Shaping a nanobody against a YgjP-like metallopeptidase

The surface covered by this nanobody combined helices and neighbouring loops, with acidic side chains set among histidines, arginines and nonpolar patches. It belonged to a YgjP-like metallopeptidase domain-containing protein from Actinobacteria bacterium BACL2 MAG-121220-bin52.

Target sequence: MGEEDLYKRSLELLAKYLPECPVKPASVTWRTMSERWGSCTTVERSIRISERLNGAPGYVLDYLLVHELIHLMIADHGPAFEALLARFELGKEASAYLEGYEAGVRAGN

Starting nanobody: EVQLVESGGGLVQAGGSLRLSCAASGRSLSTYNMGWFRQAPGKERTFVARISAVLGITYYADSVKGRFTISRDNAKNTVYLQMNSLKPEDTAIYYCAAGDVPSLGLDFDYWGQGTQVTVSS

A model of the two together, with the target as the first chain:
Amino acid sequence: MGEEDLYKRSLELLAKYLPECPVKPASVTWRTMSERWGSCTTVERSIRISERLNGAPGYVLDYLLVHELIHLMIADHGPAFEALLARFELGKEASAYLEGYEAGVRAGN
Amino acid sequence: EVQLVESGGGLVQAGGSLRLSCAASGRSLSTYNMGWFRQAPGKERTFVARISAVLGITYYADSVKGRFTISRDNAKNTVYLQMNSLKPEDTAIYYCAAGDVPSLGLDFDYWGQGTQVTVSS
């Protein structure tokens, strides 16, 4: 999946889960990351997703995109952030996938 | 807002055991990665153990593997660190921490104030 498709997907998720968000991301890009799955620079409205998720199940990628899209409105991981993230129905399943991914990498190395 | 309070520290002889508790208030711990860290006098805070939010997968520092066990009881909103076969080098302030689920690098957003563990020879 290229970055244009990633950006289009982010806009679909924004409309579906965060319709009250008054802004759109300025960019959504793949990045090499080892310590996180994604990040957002709220002031710049720029979102980065780990390229390890390119080829992951769609619900996992969507979860990470929704997580970073919330940062367009809320910088901190407080109760308001969590309430918005809870709108995504497969959050536990996505989290389990990421936990299993980490366990597999650590066991192989 | 999550508030974390550690308890169960104290003075123990080498070879002994202690169980640390980390009680949370404000919100449920069931959606957080949880960890224990420790800081000896004059040294950096170091990783001890962590347990993942959903699958309950545990990770340990090499220095404590086989001796320490992290567990959680979501009904009591509490995380535990069972410490067996204690050594003088385990002497430290032990901190409980909670972090956001989607982090692989495990940024911990919330920290307790710590509980002292002292292991005498």
């Amino acid at each position: 999946m290229g970055e244009e498709d990633l950006y289009k997907r982010s806009l679909e998720l924004l409309a579906k889960y965060l319709p009250e968000c008054p802004v759109k991301p300025a960019s959504v890009t793949w990045r090499t990351m080892s310590e996180r799955w994604g990040s957002c620079t709220t002031v710049e409205r720029s979102i980065r997703i780990s390229e390890r998720l390119n080829g992951a199940p769609g619900y996992v990628l969507d979860y990470l995109l929704v997580h970073e899209l919330i940062h367009l409105m809320i910088a901190d991981h407080g109760p308001a952030f969590e309430a918005l993230l809870a709108r995504f129905e497969l959050g536990k399943e996505a989290s389990a996938y990421l936990e299993g991914y980490e366990a597999g990498v650590r066991a192989g190395n | 807002e999550v508030q974390l309070v550690e308890s169960g520290g104290g003075l123990v002889q080498a070879g002994g055991s202690l169980r640390l508790s980390c009680a949370a208030s404000g919100r449920s711990l069931s959606t957080y990665n949880m960890g224990w860290f420790r800081q000896a006098p004059g040294k950096e805070r170091t990783f001890v153990a962590r347990i993942s939010a959903v699958l309950g997968i545990t990770y340990y520092a090499d220095s404590v593997k086989g001796r320490f066990t992290i567990s959680r009881d979501n009904a009591k909103n509490t995380v535990y660190l069972q410490m067996n076969s204690l050594k003088p080098e385990d002497t430290a302030i032990y901190y409980c921490a909670a972090g956001d689920v989607p982090s692989l690098g495990l940024d911990f957003d919330y920290w307790g104030q710590g509980t002292q563990v002292t292991v005498s020879s």

All structures and binding effects here were predicted by computation, and none was measured. Numbering ran sequentially along each chain, without an antibody scheme, and residues belonged to the nanobody unless marked as the target's. Each trial was compared with the parent sequence, the best design up to that point.

Trial 1 introduced p.Leu55Lys and p.Tyr110Leu, and the parent sequence was predicted to remain the better binder. In the CDR2 loop, Lys55 kept leucine's contacts with target Ala96 and Glu99. In CDR3, Leu110 lost tyrosine's hydrogen bond to the backbone of target His77, a possible cause, although neither substitution was tested alone.

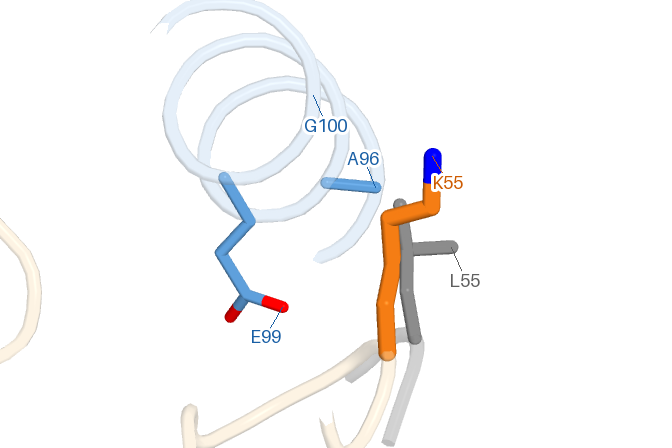
The p.Leu55Lys site with target Ala96 and Glu99, showing the old side chain in gray, the new in orange and target residues in blue. These views use one predicted model apiece and draw its polar contacts as dashes; the text goes by what most predictions agree on, which may be fewer bonds.

The bottom line on trial 2, p.Pro102Ile with p.Ser103Tyr, was improved predicted binding. In CDR3, Pro102 had rested against target Tyr63 and His67. Ile102 contacted target Trp37, Gly38, His67 and Glu68 and formed a main-chain hydrogen bond with that tryptophan. Ser103 had only grazed target Glu35, whereas the larger Tyr103 lay against target Arg36 and His77. The loop appeared better seated, and both substitutions were carried forward.

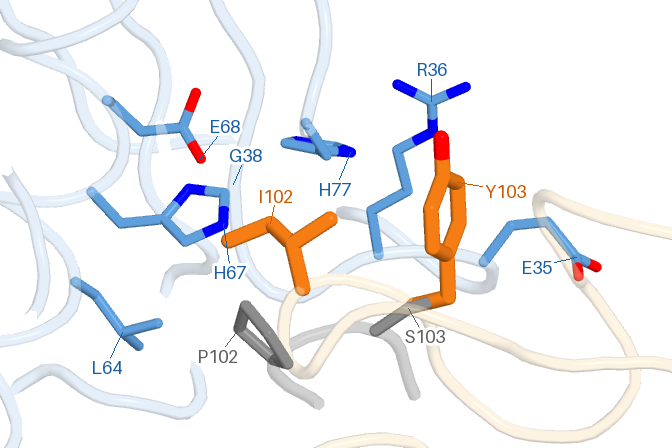
The p.Pro102Ile and p.Ser103Tyr sites among target Arg36, His67, Glu68 and His77.

What p.Thr31Ser and p.Arg50Gly did in trial 3 was lower predicted affinity sharply. Position 31 in CDR1 only brushed target Glu82 before and after. Glycine at CDR2 position 50 removed a salt bridge to target Glu102, the likelier cause, and Ile102 also lost some packing.

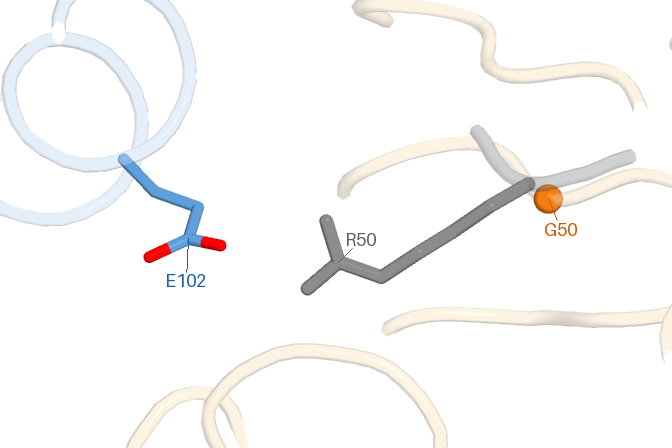
The p.Arg50Gly site beside target Glu102.

With p.Arg50Gly and p.Leu106Lys in trial 4, the parent sequence was expected to bind far better. Neither residue at CDR3 position 106 held a stable contact. Target Glu102 again lost its salt bridge and its hydrogen bond to the Gly105 backbone. Two large losses sharing one substitution pointed to the missing arginine.

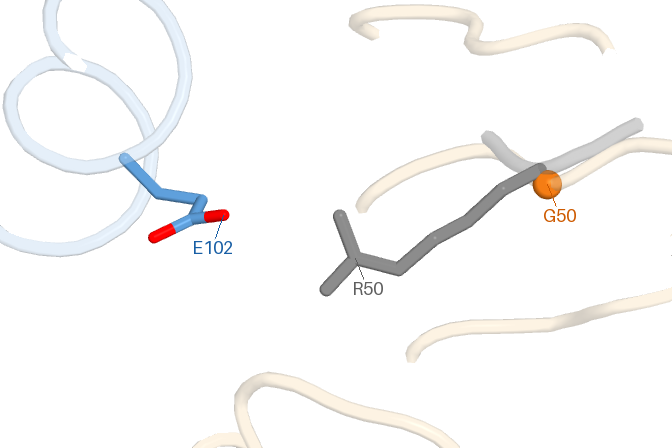
Target Glu102 and the p.Arg50Gly site.

For trial 5, p.Ser52Thr with p.Asp107Asn, the computed result was improved binding. Thr52 preserved serine's hydrogen bond and packing with target Glu99. In CDR3, Asp107 had formed a salt bridge with target Arg36 but sat near the like charge of target Glu35. Neutral Asn107 gave up the bridge and settled against that glutamate, perhaps relieving repulsion. Both substitutions joined the parent sequence.

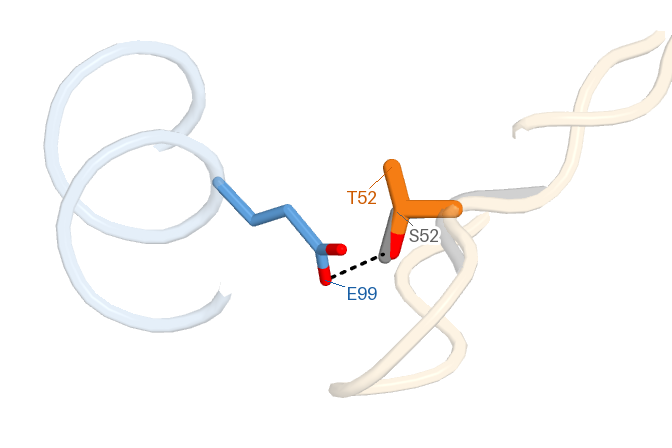
The p.Ser52Thr site beside target Glu99.

In trial 6, p.Ile102Pro and p.Leu104Arg greatly lowered modelled affinity. Proline lost the main-chain bond to target Trp37 and lay against target Leu98 instead. Leu104 had paired its backbone with target Glu35 and covered target Arg36, Trp37 and Glu102, whereas arginine made only glancing contact. CDR3 appeared to have lost its hold on this target loop.

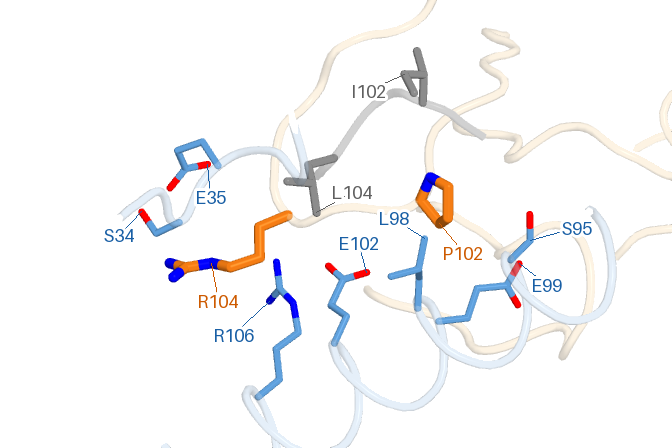
The p.Ile102Pro and p.Leu104Arg sites near target Glu35, Leu98 and Glu102, with the old binder overlaid on the new pose.

Trial 7 made p.Val101Gly and p.Leu104Arg, leaving the parent sequence much the better predicted binder. Glycine, lacking a side chain, gave up valine's packing against target Tyr63 and Ser95. Arg104 bonded to the backbone of target Ser34 but approached target Arg52 and Arg106. Lost packing and charge repulsion could both have contributed.

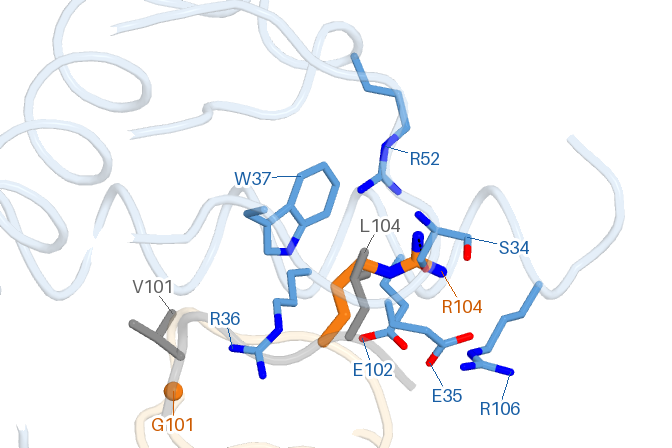
The p.Val101Gly and p.Leu104Arg sites with target Ser34, Arg52 and Arg106.

The verdict on trial 8, p.Gly56His with p.Gly105Asp, was essentially unchanged predicted binding, so neither was kept. Position 56 stayed at the fringe of target Glu99. Asp105 retained the backbone bond to target Glu102 and gained a salt bridge with target Arg106, but repulsion from the glutamate may have cancelled the benefit.

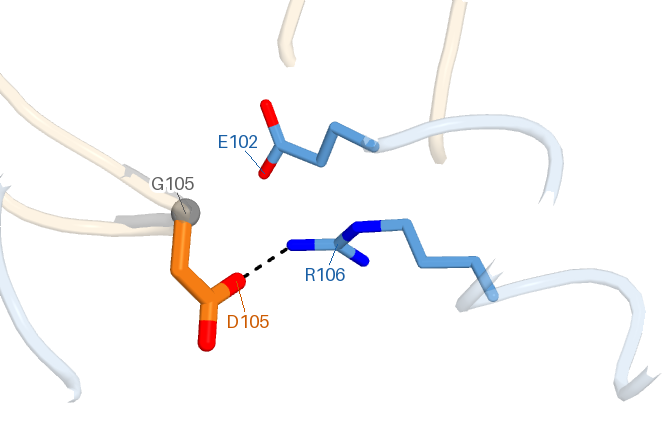
The p.Gly105Asp site with target Glu102 and Arg106.

The effect of p.Tyr59Asp and p.Gly105Lys in trial 9 was to lower predicted affinity. In CDR2, Tyr59 had leaned on target Arg106 and bonded to the backbone of target Ala103. Aspartate replaced both contacts with a salt bridge to that arginine, possibly a poor exchange. Lys105 simply kept the backbone bond to target Glu102.

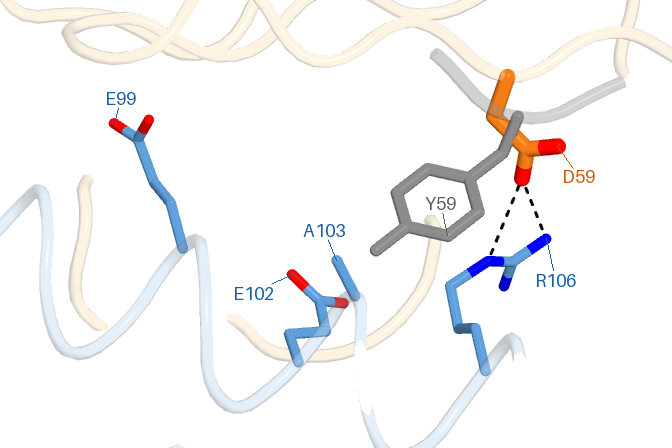
The p.Tyr59Asp site near target Ala103 and Arg106.

Once p.Ser28Asn and p.Leu104Tyr were made in trial 10, the parent sequence was predicted to be outperformed. Position 28 in CDR1 had no lasting contact either way. Tyr104 retained leucine's contacts and added a hydrogen bond to the backbone of target Glu35, while the Leu106 backbone also bonded to that residue. This richer network plausibly explained the gain, and both substitutions were retained.

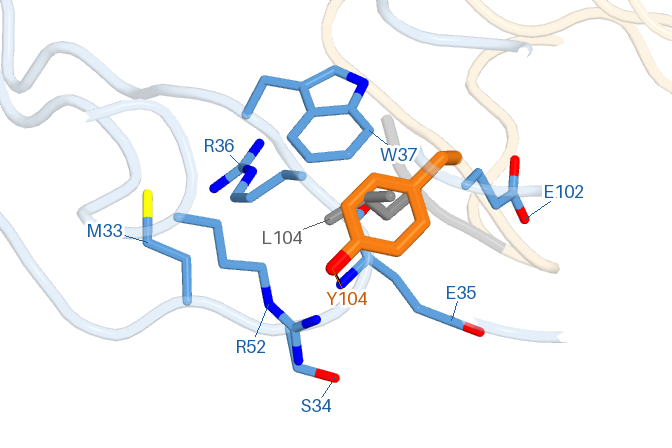
The p.Leu104Tyr site among target Glu35, Arg36, Trp37 and Glu102.

Trial 11, p.Val101Gln with p.Asn107Asp, came down to poorer predicted binding. Polar Gln101 hydrogen-bonded to target Ser95 but lost valine's contact with target Tyr63. Asp107 recovered the salt bridge to target Arg36 while surrendering asparagine's packing and hydrogen bond with target Glu35. The new polar contacts apparently did not repay these losses.

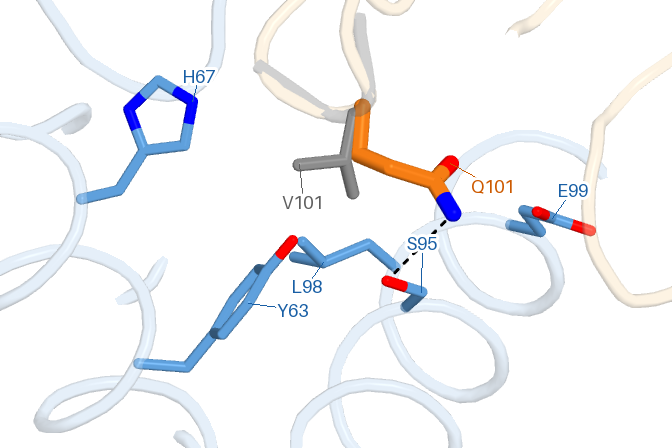
The p.Val101Gln site near target Tyr63 and Ser95.

In trial 12, p.Ala53Lys and p.Leu55Lys reduced computed affinity. Both lysines kept the backbone bonds to target Glu99 without forming a salt bridge, and Lys53 added a hydrogen bond to target Ser95. Farther away, Arg27 and Tyr32 in CDR1 lost their bonds to target Glu82, so the cost may have been indirect.

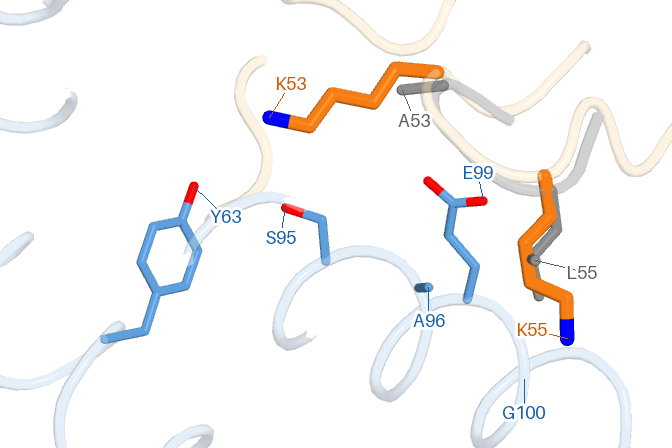
The p.Ala53Lys and p.Leu55Lys sites with target Ser95, Ala96 and Glu99.

With p.Ile102Pro and p.Tyr104Arg in trial 13, the parent sequence remained by far the stronger modelled binder. Pro102 touched target Tyr63, Leu64 and His67 but lacked isoleucine's bond to target Trp37. Arg104 only skimmed target Glu35 and Arg36, where tyrosine had packed, and residues 105 to 107 lost hydrogen bonds, suggesting that the disturbance spread along CDR3.

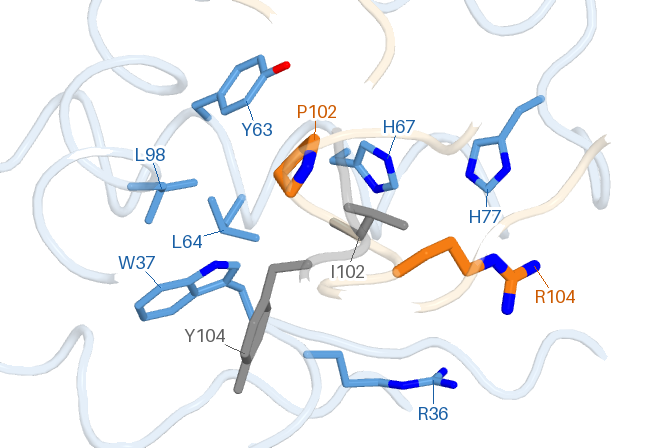
The p.Ile102Pro and p.Tyr104Arg sites near target Arg36, Trp37 and His67, with the old binder overlaid on the new pose.

The bottom line on trial 14, p.Arg50His with p.Asp109Asn, was weaker predicted binding. Histidine, shorter than arginine and mostly uncharged, did not maintain the salt bridge to target Glu102. In CDR3, Asn109 lost aspartate's hydrogen bond to target His77. Either could have mattered, though the first echoed the glycine trials at position 50.

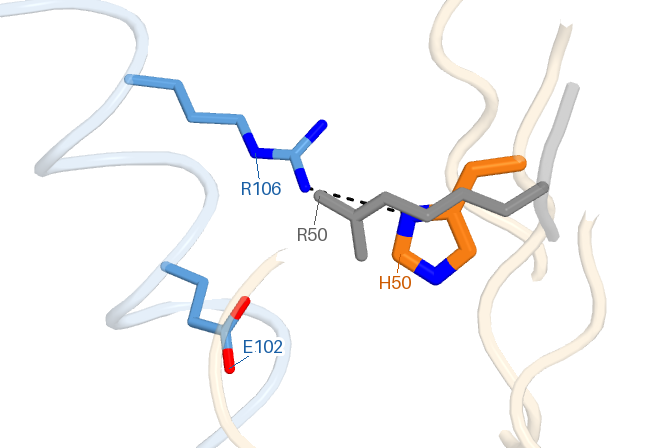
The p.Arg50His site with target Glu102 and Arg106.

What p.Ile102Pro and p.Tyr104Leu did in trial 15 was cut predicted affinity steeply. Main-chain pairing with target Trp37 and Glu35 survived, but proline packed only against target His67, and leucine lost tyrosine's extra hydrogen bond and its contact with target Arg36. Backbone pairing thus seemed insufficient without well-fitting side chains.

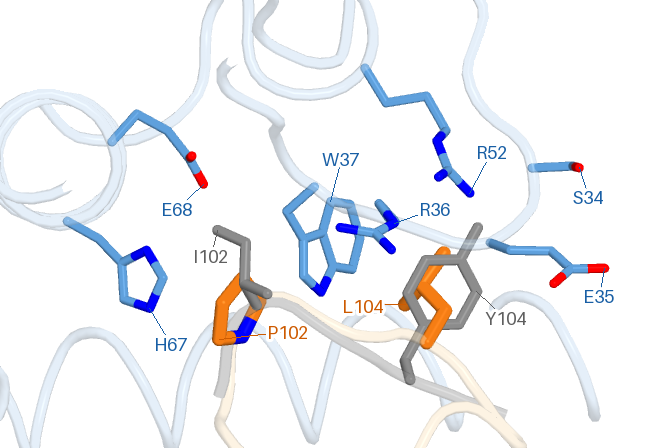
The p.Ile102Pro and p.Tyr104Leu sites among target Glu35, Arg36, Trp37 and His67.

Trial 16 introduced p.Ala53Gly and p.Tyr59Thr, and the parent sequence was expected to bind better. Gly53 kept the backbone bond to target Glu99, but the short Thr59 scarcely reached target Arg106, and several CDR3 bonds to target Glu35 disappeared. Together with trial 9, this suggested that the tyrosine ring was useful.

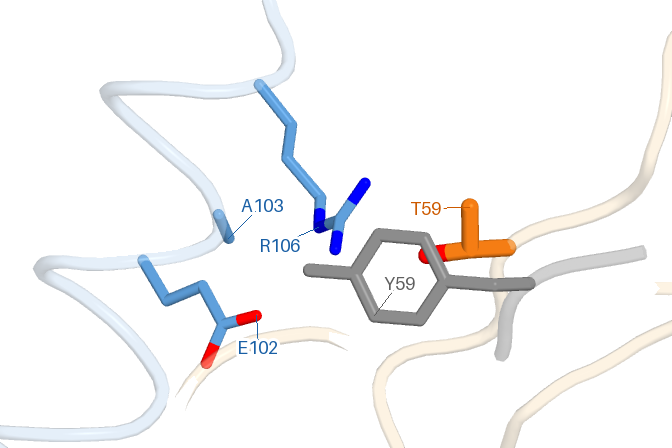
The p.Tyr59Thr site near target Ala103 and Arg106.

For trial 17, p.Tyr104Trp with p.Gly105Thr, the prediction was poorer binding. The larger Trp104 extended its packing to target Ser34, Arg52 and Val105, while Thr105 exchanged glycine's bond to target Glu102 for one to target Glu35. Leu106 lost its bond to the latter, and Asn107 bonded to it differently. The contacts alone did not clearly explain the decline.

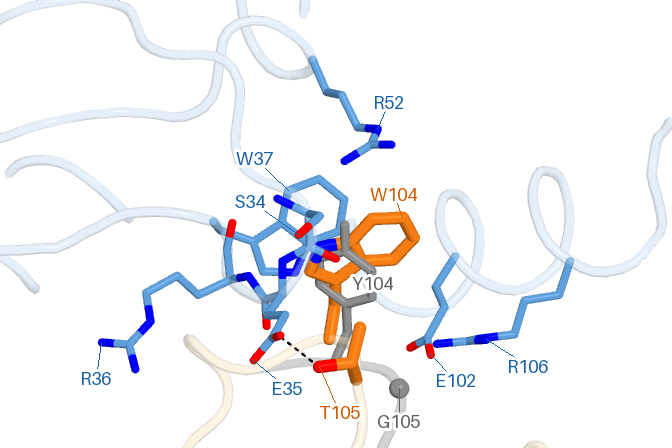
The p.Tyr104Trp and p.Gly105Thr sites among target Ser34, Glu35, Arg52 and Glu102.

In trial 18, p.Thr52Val and p.Asp109Asn left predicted affinity about the same, and neither was adopted. Valine, shaped like threonine but without its hydroxyl, still packed against target Glu99, suggesting that the lost hydrogen bond was dispensable. This time Asn109 kept the bond to target His77.

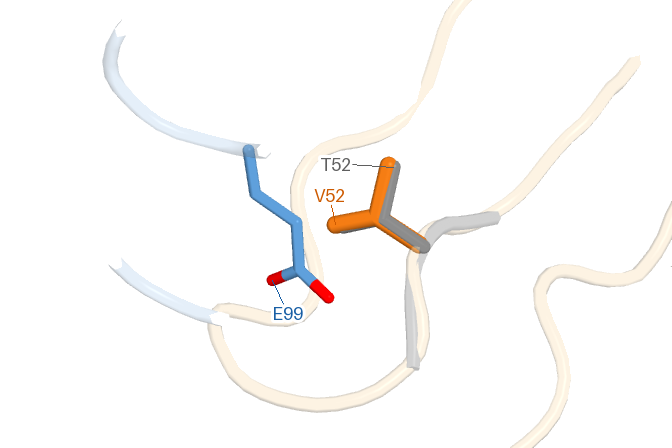
The p.Thr52Val site beside target Glu99.

The best design overall came from trial 10 and carried p.Ser28Asn, p.Ser52Thr, p.Pro102Ile, p.Ser103Tyr, p.Leu104Tyr and p.Asp107Asn. It was predicted to bind far better than the starting nanobody, with a confidently modelled interface.

Final sequence: EVQLVESGGGLVQAGGSLRLSCAASGRNLSTYNMGWFRQAPGKERTFVARITAVLGITYYADSVKGRFTISRDNAKNTVYLQMNSLKPEDTAIYYCAAGDVIYYGLNFDYWGQGTQVTVSS

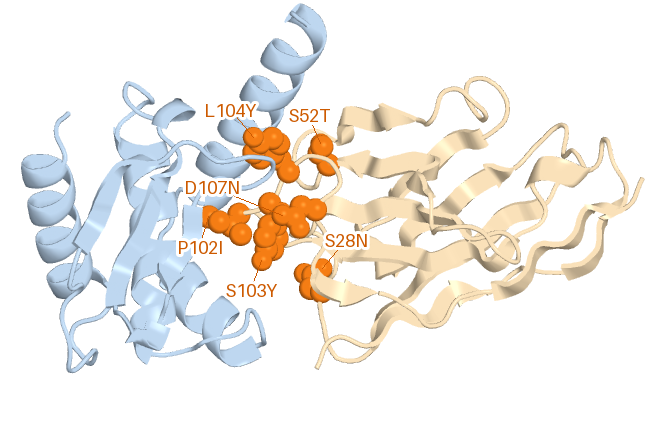
The whole final complex, with the target pale blue, the binder pale orange and side chains that differ from the start as orange spheres.

For this target, the predictions favored a CDR3 that paired its backbone with target Glu35 and Trp37 and packed closely around them: nonpolar Val101 and Ile102, tyrosines at 103 and 104, and neutral Asn107. They also favored a long, positive Arg50 opposite target Glu102, aromatic Tyr59 against target Arg106, and a compact threonine or valine at 52. CDR2 backbone bonds to target Glu99 and CDR1 bonds to target Glu82 supported the interface.

The predictions disfavored removing Arg50 or Tyr59, and designs with proline at 102, arginine at 104, glycine or glutamine at 101, or lysine at 55. Because substitutions came in pairs, each of these preferences remained an inference.